Engineer: How does a small protein grip a surface crowded with arginines, whose charges need partners and whose long side chains need cover? That is the problem on regulatory protein RecX from Magnetococcales.

The target sequence: MDAEALPPVLLQEADRPAYEQAIRWLARRPYSVWELQQRLLQGAVSQEQCQRVCARCQELGYLDDAAFALSRARYRLHHGGYGPRWVTAELRALHVGAEEIRCALTELLAEEDVLALARKALHKRFGAVDNGASAENMRDRQQKKRHYAFLARRGFDDEVIWQLIR

The starting minibinder: MEKPKKLIELLKESAKKVIKKIKKFEDEDEAEEYLDKIDEIFFDILEKILEEVDENSELGEKAIDAFEYFEEGTLRAAQEFYEEKEEE

Predicted starting complex, target first:
């Protein structure tokens, strides 16, 4: 076991303040690996120290981009009213890898009712009573354009949107 | 009739400014909240114009076109968030 296992990441004594700071930040919310690296490097932390601290946090399970991707995607879909495309772009901006994003979205879309989530977002923004009853008058036609633009901006696919505003 | 024509021009010019502003937001979440508010104002203005102007008239069609320019322009600007991340 010991001879065949990779050695754990060894922190140097000089790394202790950076490691303790990283743990305090991670206790408040999850980070992507890239996010934590950027925040550490804004301080007086060298590249080598940053790499050791982040690698140690990854060993301990405090940093995990796959878990981060899934957690962030669930939160945005359920609490923000954002669709899969919006969340994908956010995760890429946080430098989560393409494989982790694909896996998270595949799992999420298999378990979530995206149509129901889009409908909830639409109703929260516009209310059910304010939706037009007929597509014949100008007000109702323009309202449907507003609904479409809103859902599209929030990252829902056209297939989902058209099922809601047909 | 002078008043609705000026409102239509103001609507179009304001739409151009909003489109430029949303491209400069650093927080996409804040940009979406901003757009939700402005969309309501623009729709209210369109409705007020059409209280005085027949929607099927030339001036009514210009009012509707100005509103649609706003909707399509802000949608495209917001979608740049996805396109930049999907490409290079």
């Amino acid at each position: 076991m010991d001879a065949e296992a990779l050695p754990p990441v060894l922190l140097q004594e000089a790394d202790r303040p950076a490691y303790e700071q990283a743990i305090r930040w991670l206790a408040r919310r999850p980070y992507s690996v890239w996010e934590l690296q950027q925040r550490l490097l804004q301080g007086a932390v060298s590249q080598e120290q940053c790499q050791r601290v982040c690698a140690r946090c990854q060993e301990l399970g405090y940093l995990d981009d796959a878990a981060f991707a899934l957690s962030r995607a669930r939160y945005r879909l359920h609490h923000g009213g954002y669709g899969p495309r919006w969340v994908t772009a956010e995760l890429r901006a946080l430098h989560v890898g393409a494989e982790e994003i694909r896996c998270a979205l595949t799992e999420l879309l298999a378990e979530e009712d995206v149509l129901a989530l889009a409908r909830k977002a639409l109703h929260k923004r516009f209310g059910a009573v304010d939706n037009g009853a007929s597509a014949e008058n100008m007000r109702d036609r323009q309202q449907k354009k507003r609904h479409y633009a809103f859902l599209a901006r929030r990252g829902f696919d056209d297939e989902v949107i058209w099922q809601l505003i047909r | 009739m002078e008043k609705p024509k000026k409102l239509i021009e103001l609507l179009k010019e304001s739409a151009k400014k909003v489109i430029k502003k949303i491209k400069k937001f650093e927080d996409e979440d804040e940009a979406e909240e901003y757009l939700d508010k402005i969309d309501e104002i623009f729709f209210d203005i369109l409705e007020k114009i059409l209280e005085e102007v027949d929607e099927n008239s030339e001036l009514g069609e210009k009012a509707i076109d100005a509103f649609e320019y706003f909707e399509e322009g802000t949608l495209r600007a917001a979608q740049e968030f996805y396109e930049e991340k999907e490409e290079e």

Analyst: All structures and outcomes here are computed, and none is confirmed by experiment. The binder's second helix sets carboxylates against target Arg125, Arg146, Arg153 and Arg154, while its third brings aromatic rings to target Trp86 and Ala89. Each step makes replacements in the incumbent, the best binder so far.

Engineer: I only have budget for improvements. Does p.Asp36Asn with p.Glu86Ala qualify?

Analyst: It doesn't; predicted binding falls sharply. Binder Asp36 forms salt bridges with target Arg125, Arg153 and Arg154. Neutral Asn still hydrogen-bonds to the first two but loses all three bridges. In the binder's tail, Ala86 gives up a bridge to target Arg85 and rests against Arg92. Lost charge pairing is the likely cost, though either replacement could be responsible.

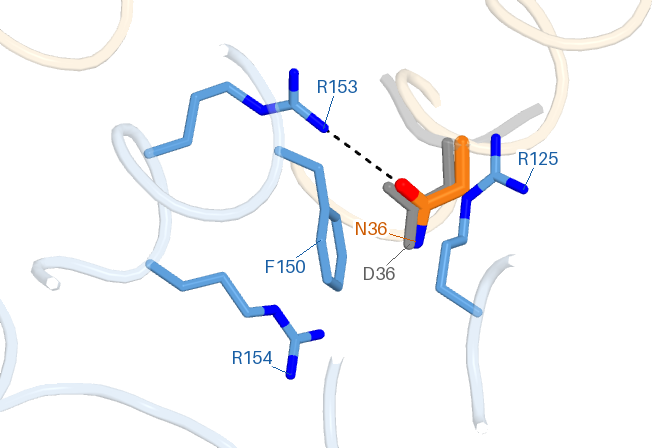
The p.Asp36Asn replacement beside Arg125, Arg153 and Arg154, with the old side chain gray, the new one orange and target residues blue. Here and below, any dashes link polar atoms that lie close in one sampled model; the text counts only contacts that most of the models share.

Engineer: If we introduce p.Glu28Tyr, p.Glu32Tyr and p.Glu55Gln, should we expect improvement?

Analyst: No, expect a steep decline, with no reliable placement of the binder. Its Glu28 lies against target Trp86, its loop residue Glu55 against Met138, and its Glu32 pairs with Arg153 and Arg154. Removing three acids plausibly weakens attraction to this basic surface.

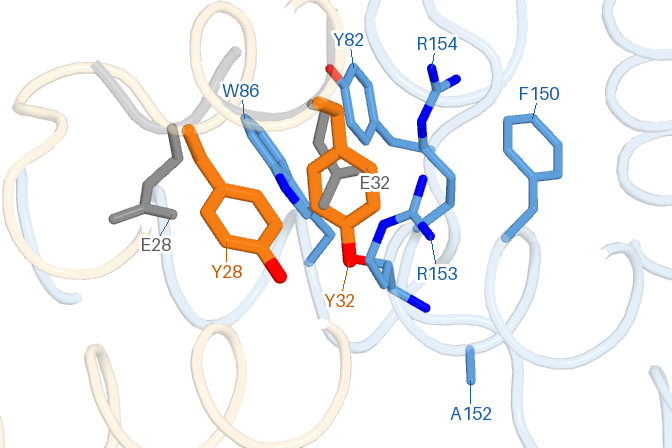
The p.Glu32Tyr and p.Glu28Tyr replacements, overlaid on the incumbent's pose near target Tyr82, Trp86, Arg153 and Arg154.

Engineer: True or false: a variant with p.Asp29Glu, p.Glu47Asn and p.Thr74Ser would outperform the incumbent.

Analyst: True, it is predicted to, and all three carry forward. On the binder's second helix, Glu29 keeps the salt bridge to target Arg76 and the packing on target Tyr82, but loses the hydrogen bond to that tyrosine. Asn47 surrenders a bridge to target Arg139, and Ser74, like the threonine, only grazes Arg153. These contacts don't explain the gain.

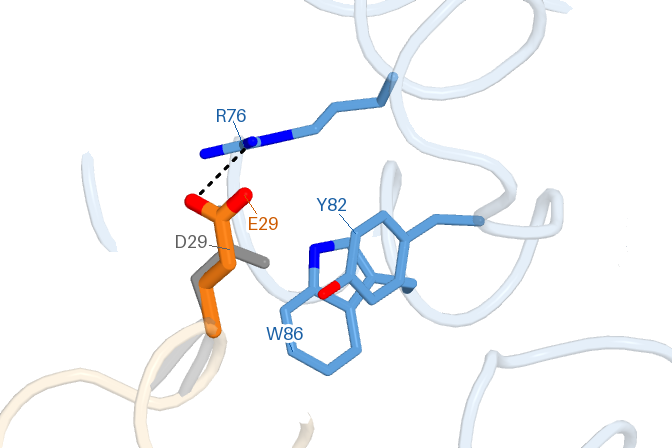
The p.Asp29Glu replacement beside target Arg76, Tyr82 and Trp86.

Engineer: Quick check on p.Leu50Lys with p.Glu71Asp: gain, loss or wash?

Analyst: A large predicted loss, and the pose becomes uncertain. Binder Leu50 has no consistent target contact in this incumbent, and Glu71 only brushes target Arg146 and Ala149, so lost contacts say little. Lysine may be repelled by the basic surface, and aspartate generally suits a helix less well than glutamate.

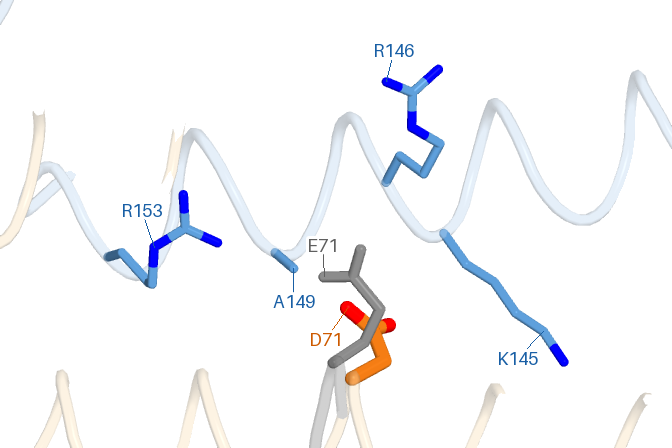
The p.Glu71Asp replacement, overlaid on the incumbent's pose near target Lys145, Arg146 and Ala149.

Engineer: Does p.Leu50Ile with p.Glu55Trp reduce affinity?

Analyst: Yes, predicted affinity drops a long way. The binder docks differently, with its Ile50 against target Trp86. Its Glu55 packs on target Met138 in the incumbent, whereas Trp55 finds no lasting partner. The added hydrophobic surface may encourage this other arrangement.

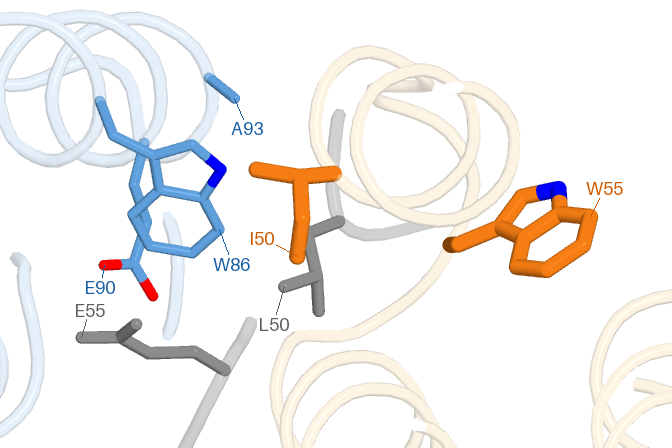
The p.Glu55Trp and p.Leu50Ile replacements, with the old binder overlaid on the new pose near target Trp86, Glu90 and Ala93.

Engineer: Is p.Glu32Asp with p.Tyr82Phe expected to enhance affinity or reduce it?

Analyst: It is expected to enhance it, so both join the incumbent. The shorter binder Asp32 stops packing on target Arg153, but keeps the bridges to Arg153 and Arg154 and adds a hydrogen bond to target Tyr82.

On the third helix, binder Phe82 lacks the hydroxyl and loses the hydrogen bond to the backbone of target Arg153. It leaves Ala89 and nestles among target Arg85, Trp86, Arg153 and Gly155. Nearby, binder Leu75 gains contact with target Tyr148, Gln79 with Arg85, and Phe81 with Trp86. A snugger fit may explain the gain, though neither replacement can take sole credit.

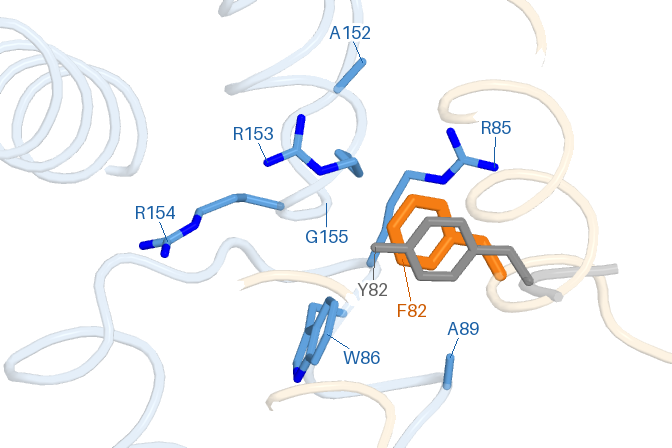
The p.Tyr82Phe replacement among target Arg85, Trp86, Arg153 and Gly155.

Engineer: Does p.Asp32Phe with p.Glu68Val earn a place in the budget?

Analyst: It doesn't; modelled binding falls heavily, and no dependable pose emerges. Phenylalanine cannot reproduce binder Asp32's salt bridges or hydrogen bond. On the third helix, valine cannot replace Glu68's bridge to target Lys145 or its hydrogen bond to Gln142. Those charged partners are probably left unsatisfied.

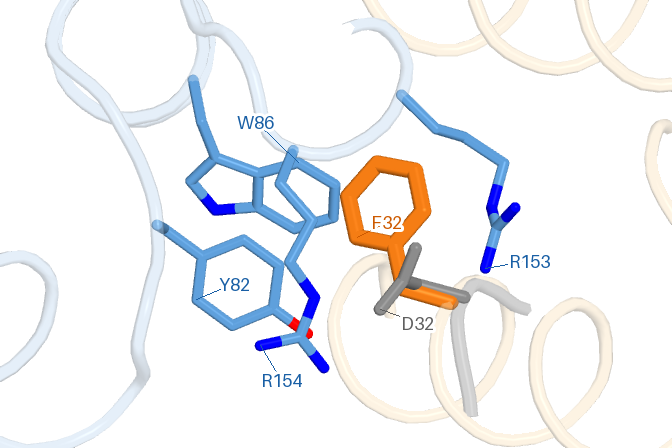
The p.Asp32Phe replacement, overlaid on the incumbent's pose near target Tyr82, Trp86, Arg153 and Arg154.

Engineer: Should we expect improvement from p.Asp36Glu with p.Leu50Arg?

Analyst: No, expect a major decline and an unresolved pose. Binder Asp36 sits among target Arg125, Phe150, Arg153 and Arg154, where glutamate keeps the charge but may be too long. Binder Leu50 now lies against target Arg139 and makes a backbone hydrogen bond to it, so arginine there could bring like charges together. The two effects can't be separated.

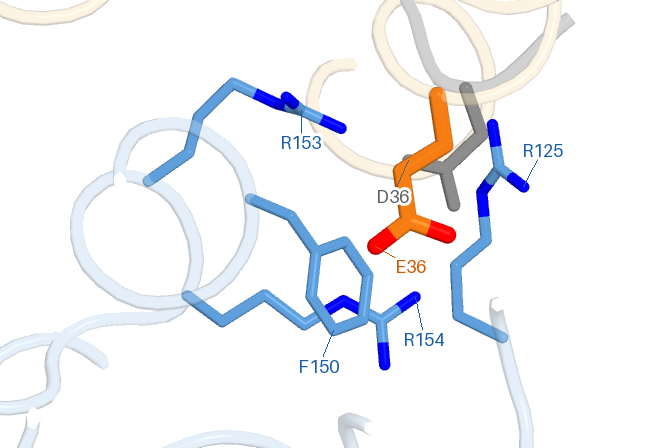
The p.Asp36Glu replacement, overlaid on the incumbent's pose near target Arg125, Phe150, Arg153 and Arg154.

Engineer: True or false: p.Asn47Ser with p.Glu71Leu would beat the incumbent.

Analyst: False, it is predicted to fall far behind, without a trustworthy pose. Binder Asn47 merely skims target Arg139, as Glu71 does Arg146 and Ala149, so the contacts offer no explanation. Charge alone can't account for both results at binder position 71, since the aspartate variant also fares badly.

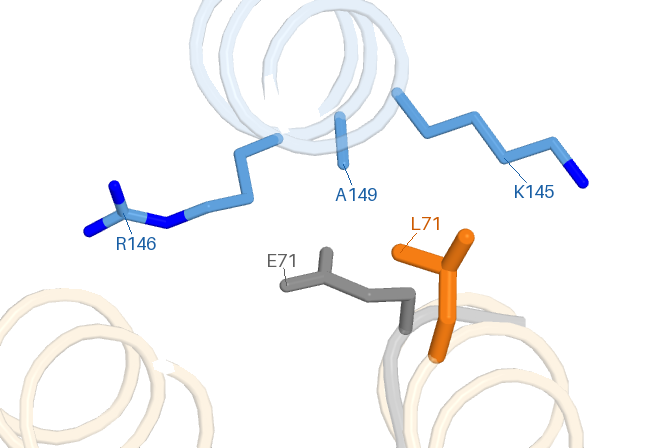
The p.Glu71Leu replacement, overlaid on the incumbent's pose near target Lys145, Arg146 and Ala149.

Engineer: What about p.Glu51Trp, p.Ile64Phe and p.Phe67Gln: gain, loss or wash?

Analyst: A heavy computed loss, with the docking left in doubt. Binder Glu51 hardly reaches target Arg139, but on the third helix Ile64 packs on Met138 and Phe67 on Arg146. Glutamine removes a ring that can cover an arginine, while the two new aromatics may crowd their surroundings.

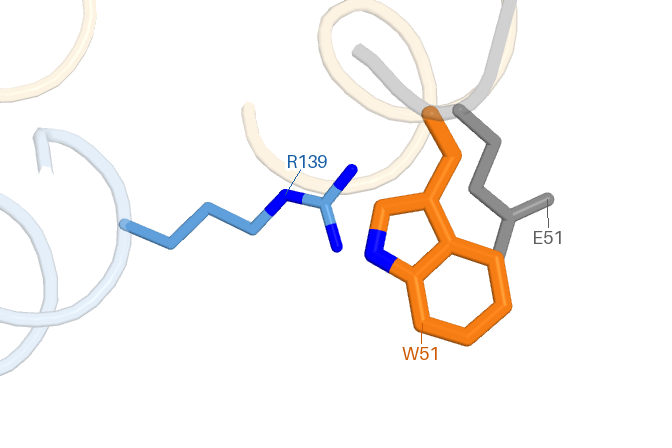
The p.Glu51Trp replacement, overlaid on the incumbent's pose near target Arg139.

Engineer: Do p.Asp32Glu, p.Leu50Glu and p.Ser74Thr together lower affinity?

Analyst: Yes, predicted affinity is much lower, and no pose is convincing. Binder Glu32 and Thr74 both appear in earlier designs that dock against target Arg153. That casts suspicion on binder Glu50, although it isn't isolated. Its charge should suit target Arg139, so perhaps leucine's nonpolar packing matters more.

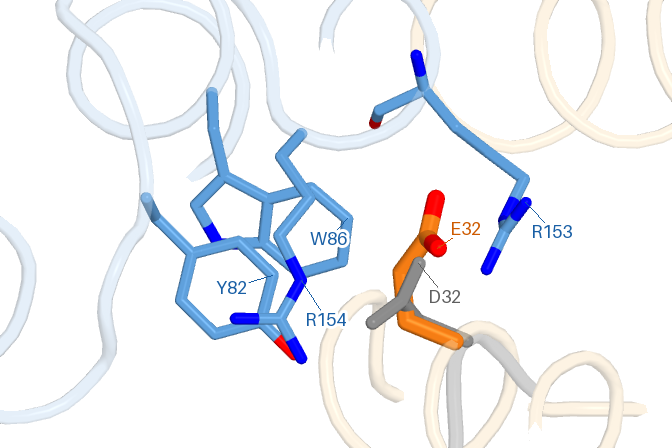
The p.Asp32Glu replacement, overlaid on the incumbent's pose near target Tyr82, Trp86, Arg153 and Arg154.

Engineer: Are p.Glu51Asp, p.Ala78Ile and p.Phe82Leu expected to be enhancing or reducing?

Analyst: They are expected to reduce affinity. Binder Asp51 gains a salt bridge to target Arg139, and Ile78 packs on Arg153 as alanine does. But Leu82 keeps only target Trp86 of the ring's partners, and binder Gln79 and Phe81 lose their contacts with Arg85 and Trp86. Loosening that patch seems to outweigh the new bridge and some added packing elsewhere.

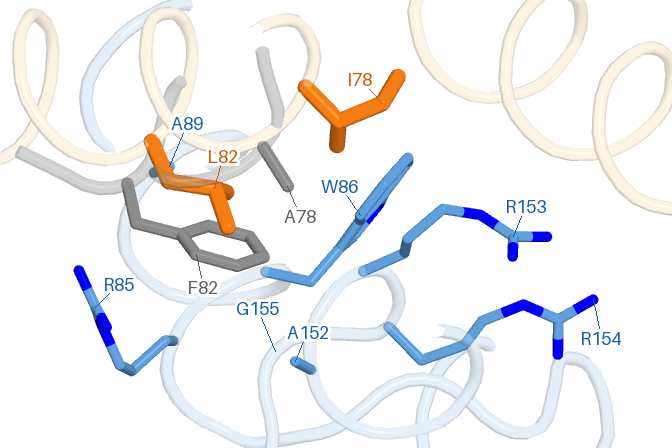
The p.Phe82Leu and p.Ala78Ile replacements near target Arg85, Trp86, Arg153 and Gly155.

Engineer: Would p.Asp39Glu, p.Leu50Val and p.Glu55Asp justify the expense?

Analyst: No; predicted binding is essentially flat, so the incumbent stays. Binder Glu39 preserves the bridges to target Arg125 and Arg146. Val50 trades target Arg139 for Met138, and Asp55 still packs on Met138 but loses the hydrogen bond to its backbone. Elsewhere, packing is both gained and lost. Keeping each side chain's character may be why these changes are tolerated.

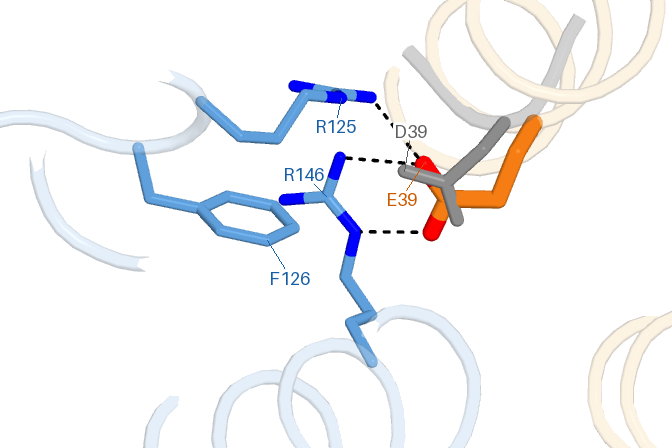
The p.Asp39Glu replacement beside target Arg125, Phe126 and Arg146.

Engineer: With p.Glu28Gln, p.Asp32Lys and p.Ser74Leu, should the binder improve?

Analyst: No, expect a severe decline, with no credible placement. Binder Lys32 would put positive charge where aspartate pairs with target Arg153 and Arg154, making repulsion the likeliest cause. Gln28 also removes an acid beside target Trp86, and Leu74 adds bulk near Arg153.

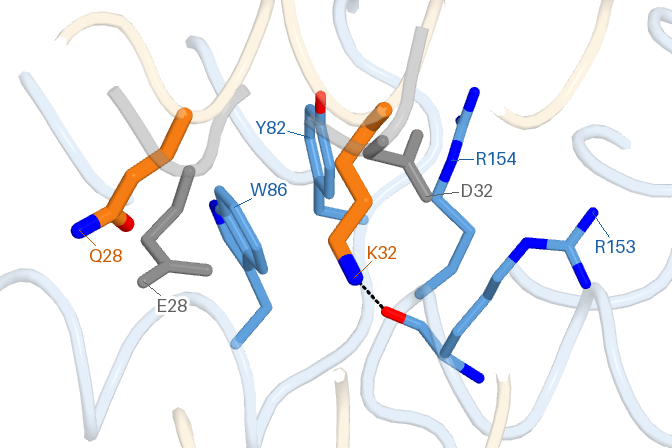
The p.Asp32Lys and p.Glu28Gln replacements, overlaid on the incumbent's pose near target Tyr82, Trp86, Arg153 and Arg154.

Engineer: True or false: p.Phe43Leu with p.Phe82Leu would come out ahead.

Analyst: False, it is predicted to trail badly and yields no firm pose. Binder Phe43, on the second helix, lies across target Gln142, Gln143 and Arg146, while Phe82 fills the patch by Trp86. Leucine stays hydrophobic but lacks their broad, flat faces. The earlier Leu82 variant suffers less, which suggests Phe43 matters too, though the accompanying replacements differ.

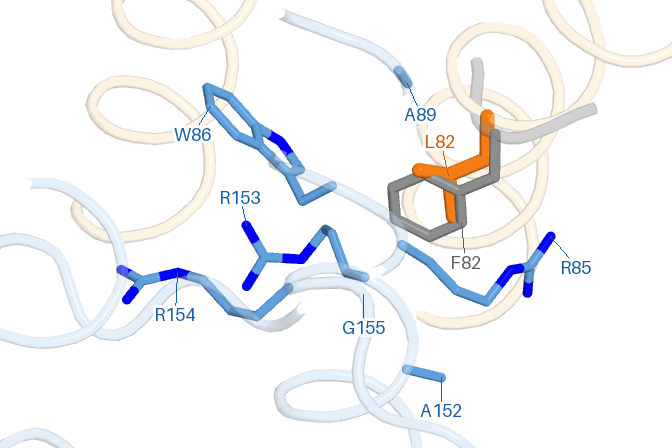
The p.Phe82Leu replacement, overlaid on the incumbent's pose near target Arg85, Trp86, Arg153 and Gly155.

Engineer: Which design is best overall, and what does this target want?

Analyst: The one carrying p.Asp29Glu, p.Glu32Asp, p.Glu47Asn, p.Thr74Ser and p.Tyr82Phe. It is predicted to bind better than the start, and its modelled interface is confident.

Its sequence: MEKPKKLIELLKESAKKVIKKIKKFEDEEEADEYLDKIDEIFFDILNKILEEVDENSELGEKAIDAFEYFEEGSLRAAQEFFEEKEEE

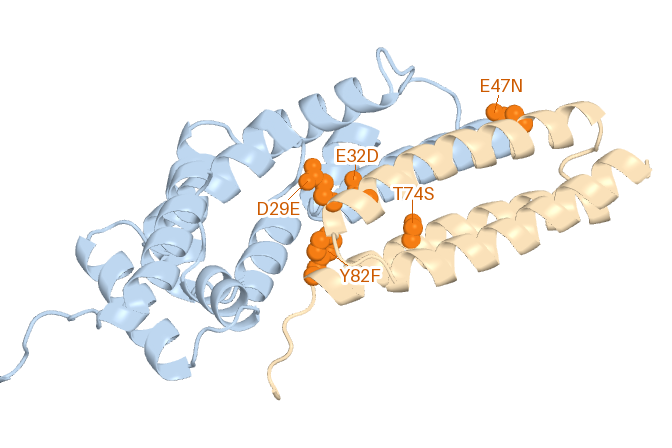
The whole final complex, with the target pale blue, the binder pale orange and side chains that differ from the start as orange spheres.

Analyst: The predictions favor an acidic stripe on the binder's second helix: Asp32, Asp36, an acid at 39 and Glu40, facing target Arg125, Arg146, Arg153 and Arg154. Binder Glu29 and Glu68 add bridges to target Arg76 and Lys145. Around these, they favor aromatic rings at binder 43, 67, 81 and 82, covering arginine side chains and the target's Trp86 patch, with Leu or Val at 50.

They disfavor variants that neutralize or reverse the central acids, put a charge at binder 50, or shrink the rings at 43 and 82. Because replacements come in groups, these preferences are inferences about individual positions.